Interviewer: What is the target?

Designer: A DUF551 domain-containing protein from Escherichia, possibly just one domain of it.

Interviewer: The target sequence is MLQSQGNCIKDGWISCSERMPNDKQYVWCWGKSYGWTECDTFEGYYDWSRNKWWAVTDDGEEPASKVTHWMPLPEPPQEVK

The starting binder, an 86-residue helical minibinder, is SSAESYRRLLIWIYFTLTMRRALRKIKARAKSGKISAKQAKKKIAKLKKTKAKYEAKLKKLLKEGKLEEAEELLEEFREWVLRFLA

A model of the two together, with the target as the first chain:
Amino acid sequence: MLQSQGNCIKDGWISCSERMPNDKQYVWCWGKSYGWTECDTFEGYYDWSRNKWWAVTDDGEEPASKVTHWMPLPEPPQEVK
Amino acid sequence: SSAESYRRLLIWIYFTLTMRRALRKIKARAKSGKISAKQAKKKIAKLKKTKAKYEAKLKKLLKEGKLEEAEELLEEFREWVLRFLA
């Protein structure tokens, strides 16, 4: 059963406990980036070889301490032409 | 509602991705030699300043629940970026 077709993806979020993204796939994350005390959203990816989440920022990448949910990035706007 | 929450999230995602893609384009142009490192730094500085201005307005509109206005602002930023990088 495809996750994108089920009601369990009501807000578009996929639980890490149900399914992890592909190796180094850029996704939108719900969790904590480096040094955060509260959860928020950010762009990131999971490195399966290191079993580690990375947050992507304007200035580079930093470790993410916790990611509980993710979603695929939406298709780019029409500016891609 | 959950539909409104998802709509707010998408606005924020597209705003962030617009900035990320713009940064990647500038860096790629510098790496390929199409612009100098100095030119790239100037473009990145202008992009960051403009992004900060739009971000502040976007946060206010989203906090106030003005989703249509937030979407219009997002489109304005996207169009500005396209012209800036043309």

Where does it sit?

Designer: Against the target's strand residues W28 and E43, an acidic loop at D58 and D59, and a proline-rich stretch from L73 to P77. All structures and outcomes here are computed, with nothing measured in a lab. Each candidate is compared with the reference, the best design so far. Substitutions belong to the binder, and the residues they touch to the target.

Interviewer: In the first helix, L9 packs against W13, T41 and M71, and M19 against D58. Do L9I and M19F raise, lower or preserve binding?

Designer: They lower predicted binding, and the candidate has no reliable placement. Branching near the backbone or a rigid ring may fit poorly.

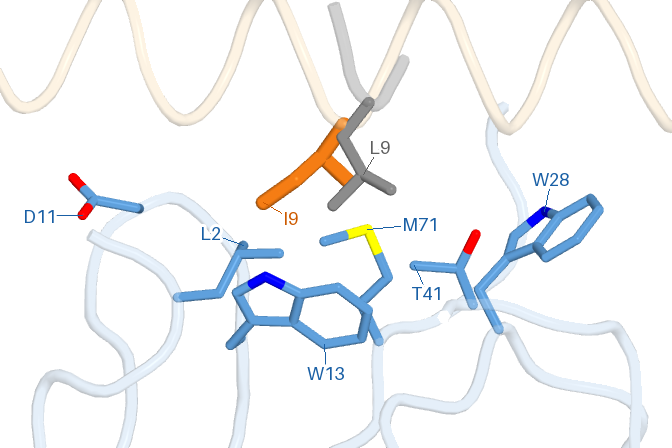
L9I near target W13, T41 and M71, with old side chains gray, new ones orange and target residues blue. Only one of the repeated predictions is pictured each time, with dashes for its possible hydrogen bonds; only those that persist from model to model count as bonds in the text.

Interviewer: Y6 touches D11 and M71. R20 forms salt bridges with E43 and D58, hydrogen-bonds to V56's backbone, and rests on V56 and T57. Is Y6K with R20H an upgrade?

Designer: Yes, a large predicted upgrade, and the new reference. K6 has no lasting contact, while H20 hydrogen-bonds to E43 and touches V56. Binder L17 now reaches E43, and binder R24 reaches Y26. Compact histidine may let the helix settle better, though either substitution could be responsible.

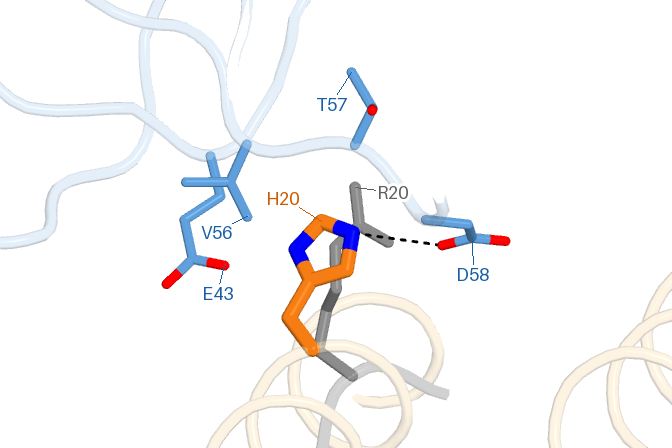
R20H near target E43, V56, T57 and D58.

Interviewer: L9 now only grazes W28 and T41, and L10 rests on P74. Describe the affinity change from L9I with L10F.

Designer: Predicted affinity falls. I9 makes no stable contact and F10 still touches P74, which leaves the drop largely unexplained.

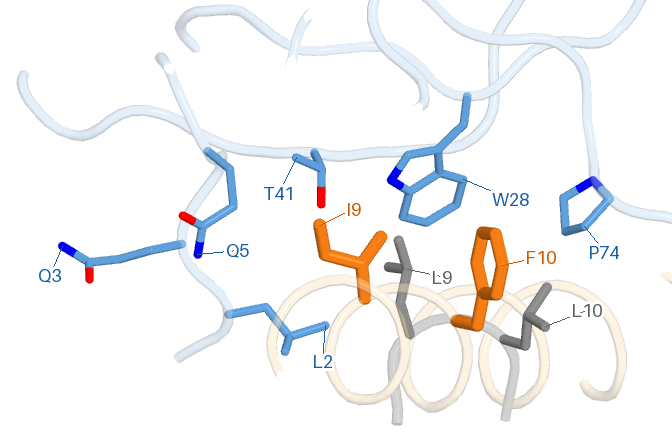
L9I and L10F near target W28, T41 and P74.

Interviewer: S2 has no regular partner, while R24 lies on Y26 and pairs with E43. Tell me whether S2K with R24V affects binding.

Designer: It seems to: predicted binding weakens sharply, with no dependable pose. Valine cannot form the salt bridge, the likelier cause.

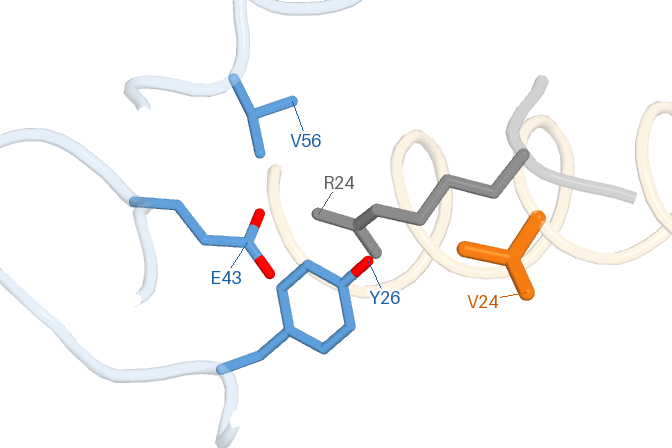
R24V near target Y26, E43 and V56.

Interviewer: Consider L10F with L17N. L10 touches P74, and L17 packs against E43 and L73. Does binding rise, fall or hold?

Designer: It falls steeply in the prediction. F10 only brushes M71, and N17 hardly reaches its partners. Polar asparagine probably replaces leucine's hydrophobic packing poorly.

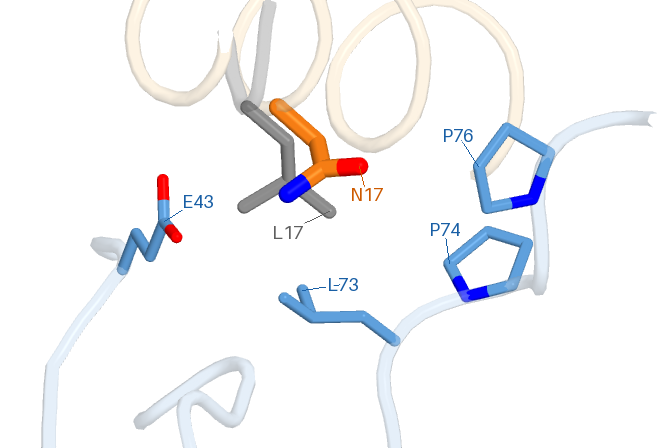
L17N near target E43, L73 and P74.

Interviewer: L17 has those same contacts, and H20 bonds to E43 and touches V56. Is L17H with H20F an upgrade?

Designer: No, a large predicted downgrade, without a trustworthy pose. Phenylalanine cannot donate that hydrogen bond, and histidine may be too polar beside L73.

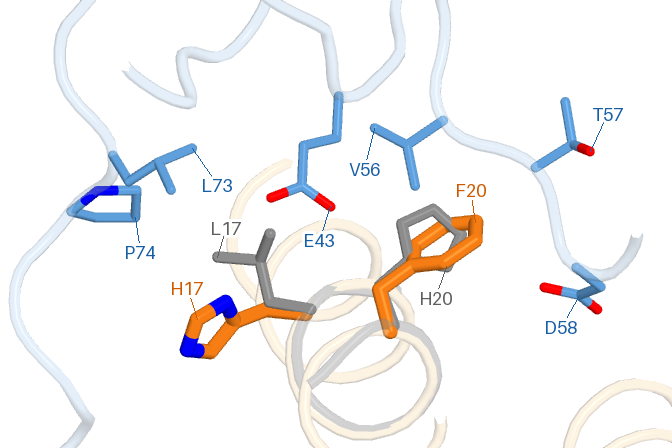
L17H and H20F overlaid on the reference pose, near target E43, V56 and L73.

Interviewer: T16 touches W28, M19 touches D58, K27 skims G60, and the second helix's K51 pairs with D58. How does affinity change with T16W, M19H, K27N and K51N?

Designer: Predicted affinity drops sharply, and placement becomes uncertain. Tryptophan may crowd W28, and removing lysines should weaken attraction to the acidic loop.

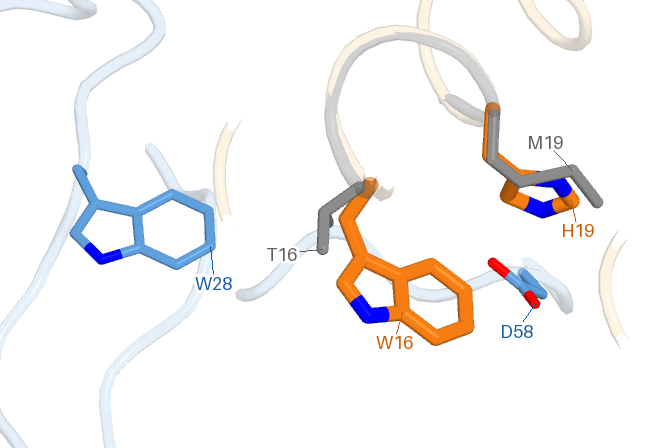
T16W and M19H overlaid on the reference pose, near target W28 and D58.

Interviewer: L9 grazes W28 and T41, L17 meets E43 and L73, and M19 and K51 meet D58. Do L9I, L17S, M19S and K51R affect binding?

Designer: They seem to: modelled binding is much weaker, with no settled pose. K51R keeps its charge, so suspicion falls more on the small serines, which give up packing surface.

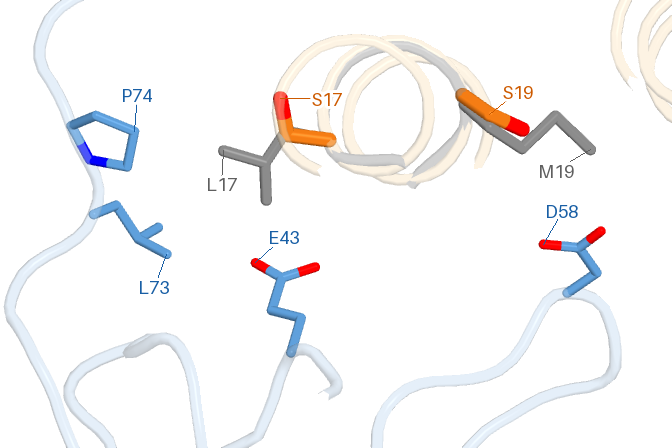
L17S and M19S overlaid on the reference pose, near target E43, D58 and L73.

Interviewer: I13 packs against W28 and P74, and L23 against D58. Do I13F and L23R raise, lower or preserve binding?

Designer: They lower it in the prediction. R23 hydrogen-bonds to the backbone of D58 and D59, but F13 keeps only W28. Binder L10 loses P74, binder Y14 loses its bond to target E75, and binder E55 comes near like-charged D58. The larger side chains may shift the helix.

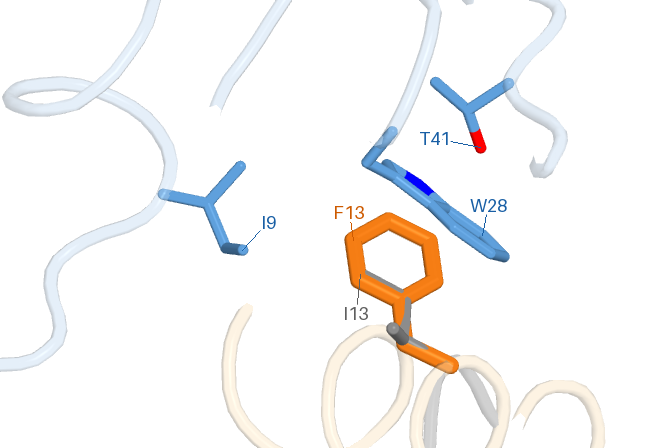
I13F near target W28 and T41, with the old binder overlaid on the new pose.

Interviewer: L23 touches D58, as does the second helix's K48, which also pairs with D59. Is L23M with K48F an upgrade?

Designer: No, a major predicted downgrade, lacking a reliable pose. Trading a salt bridge for an aromatic ring beside two aspartates is the likelier problem.

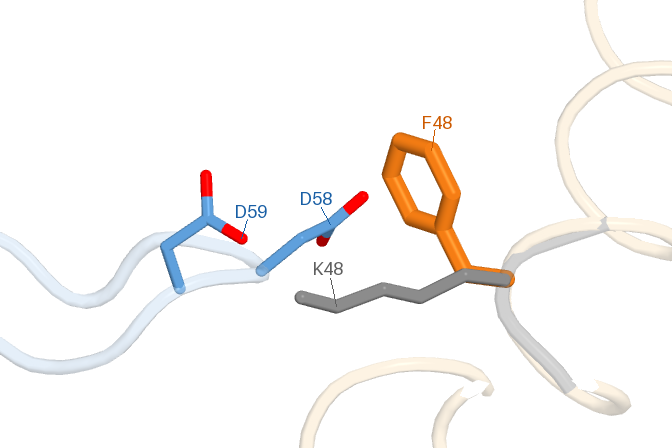
K48F overlaid on the reference pose, near target D58 and D59.

Interviewer: R24 engages Y26 and E43, and K27 skims G60. Describe the affinity change from R24F with K27N.

Designer: Predicted affinity falls a long way, and the pose is uncertain. Phenylalanine might pack on Y26, but it offers E43 no charge.

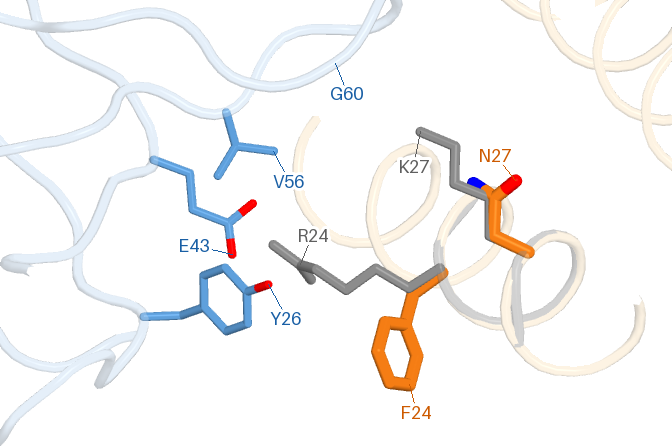
R24F and K27N overlaid on the reference pose, near target Y26, E43 and G60.

Interviewer: Y14 lies along P74 to P77, bonding to target E75's backbone. T16 meets W28, K27 skims G60, and K48 engages D58 and D59. Do Y14H, T16I, K27Q and K48Q affect binding?

Designer: Apparently: predicted binding weakens greatly, with no dependable placement. Lost charge near the acidic loop could contribute, but no substitution is isolated.

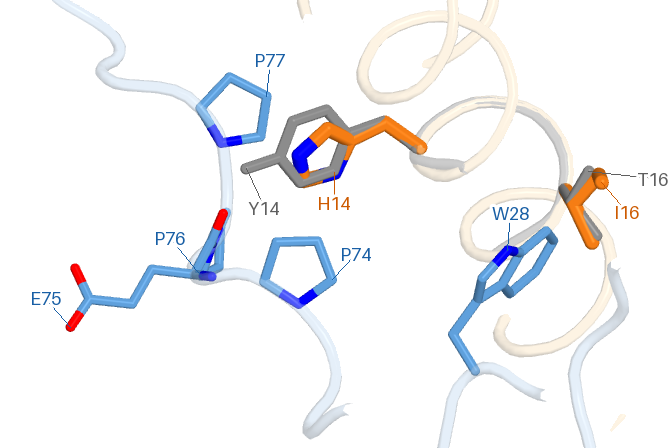
Y14H and T16I overlaid on the reference pose, near target W28 and P74 to P77.

Interviewer: Consider I13M, Y14F, R24K and K48E. I13 touches W28 and P74, Y14 the proline stretch, R24 both Y26 and E43, and K48 the aspartates. Which way does binding go?

Designer: Far down in the prediction, with no clear pose. E48 should repel the aspartates, and F14 lacks tyrosine's hydrogen-bonding hydroxyl.

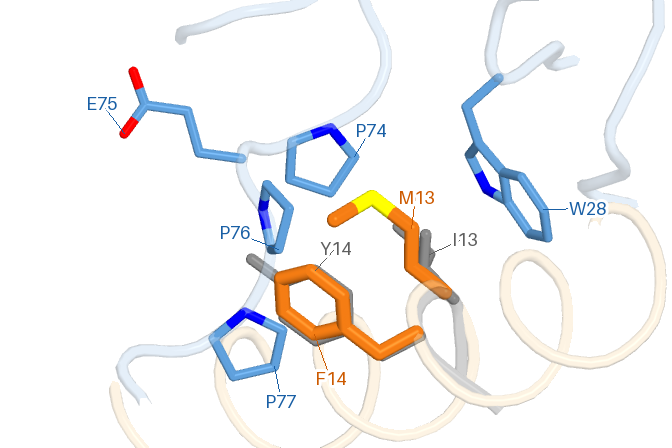
I13M and Y14F overlaid on the reference pose, near target W28, P74 and E75.

Interviewer: L10 and I13 share P74, I13 also meets W28, R21 brushes L73, and R24 engages Y26 and E43. Are L10M, I13N, R21E and R24L an upgrade?

Designer: No, a large predicted downgrade, with doubtful placement. Putting a polar group on the hydrophobic patch and removing the salt bridge could both hurt.

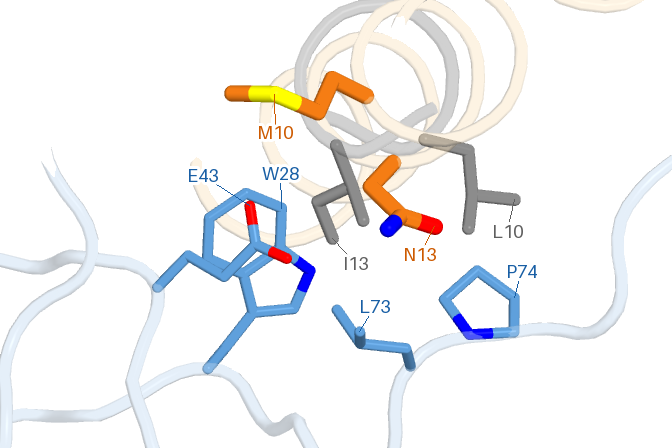
L10M and I13N near target W28, L73 and P74.

Interviewer: L9 grazes W28 and T41, and R24 engages Y26 and E43. What happens to affinity with L9G and R24E?

Designer: Predicted affinity plunges, and no reliable pose emerges. Glutamate should repel E43, while glycine may loosen the helix.

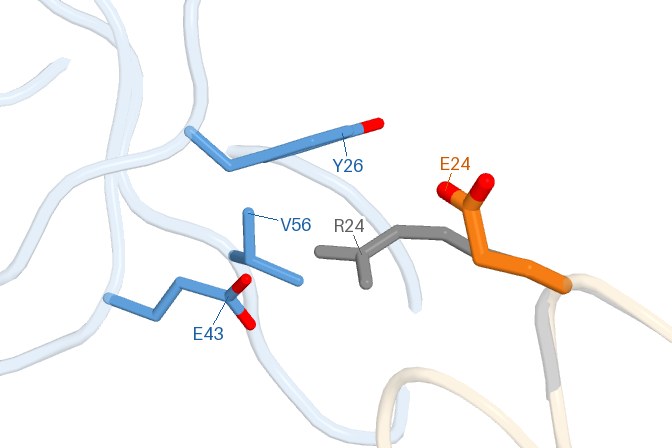
R24E overlaid on the reference pose, near target Y26 and E43.

Interviewer: L17 meets E43 and L73, R24 meets Y26 and E43, K51 pairs with D58, and the third helix's R78 brushes P77. Do L17W, R24Y, K51T and R78M affect binding?

Designer: They seem to: computed binding weakens severely, leaving the pose unresolved. Salt bridges are removed, and tryptophan may be too bulky beside L73.

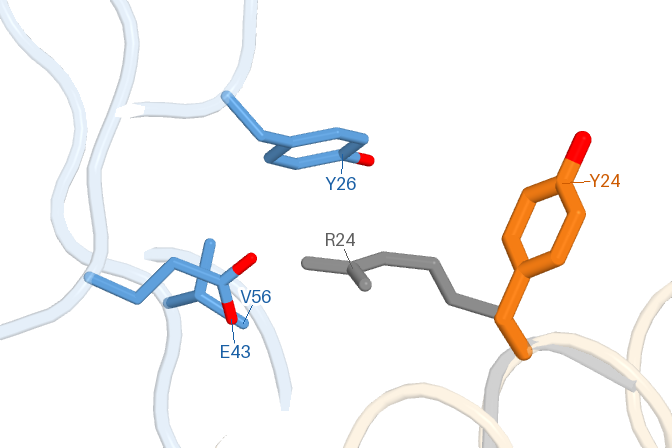
R24Y overlaid on the reference pose, near target Y26 and E43.

Interviewer: L23 rests on D58, and K27 skims G60. Do L23I and K27R raise, lower or preserve binding?

Designer: They raise predicted binding, and this candidate becomes the reference. I23 keeps D58, while R27 lightly touches D58, D59 and G60. Arginine's broader charged group may suit the acidic loop, though the contacts change little.

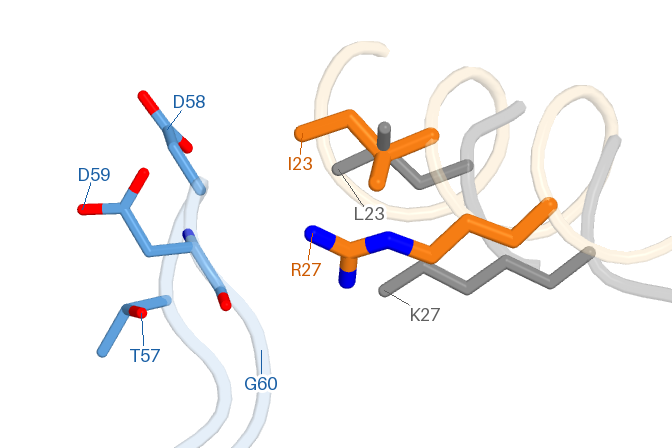
L23I and K27R near target D58, D59 and G60.

Interviewer: Y14 lies along P74 to P77 and bonds to target E75's backbone. In the binder's third helix, E68 has no regular partner, E75 brushes E79, and R78 now touches P77 and pairs with E79. Are Y14Q, E68D, E75Q and R78W an upgrade?

Designer: Yes, a predicted upgrade, and all are kept. Q14 retains the backbone bond, P74 and P77. W78 packs against P77 and Q78, binder Q75 grazes both, and D68 stays uninvolved. Binder L17 gains W28, and binder H20 adds packing on E43. Tryptophan against proline plausibly helps, as may removing an acid near E79, but the credit cannot be divided.

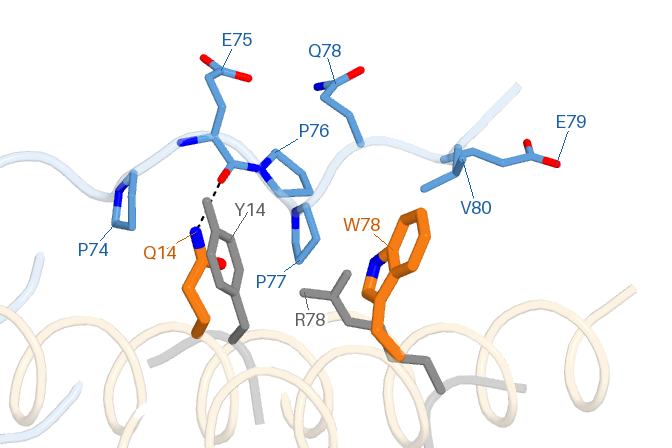
Y14Q and R78W near target P74 to E79.

Interviewer: Which design is best overall?

Designer: That one, carrying Y6K, Y14Q, R20H, L23I, K27R, E68D, E75Q and R78W. It is predicted to bind far better than the start, with a confidently modelled interface. Its sequence is SSAESKRRLLIWIQFTLTMHRAIRKIRARAKSGKISAKQAKKKIAKLKKTKAKYEAKLKKLLKEGKLDEAEELLQEFWEWVLRFLA

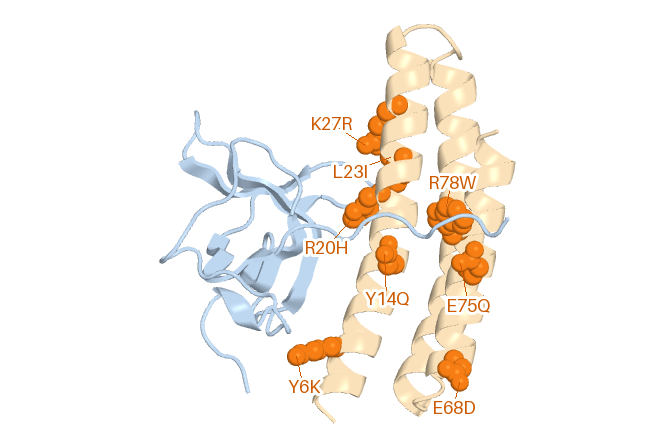
The final complex, with the target pale blue, the binder pale orange and side chains differing from the start as orange spheres.

Interviewer: What does this target want from a binder?

Designer: The predictions favor medium-sized aliphatic side chains at binder positions 10, 13 and 17, covering target W28, L73 and P74. They favor a hydrogen-bond donor at 14 for target E75's backbone, histidine at 20 and arginine at 24 for E43, and tryptophan at 78 against P77. Facing the acidic loop, they favor isoleucine at 23 and positive charge at 27, 48 and 51.

They disfavor polar or bulky replacements at 13 and 17, acids facing E43 or the aspartates, and every replacement tried for R24. Since substitutions always came in groups, each preference remains an inference.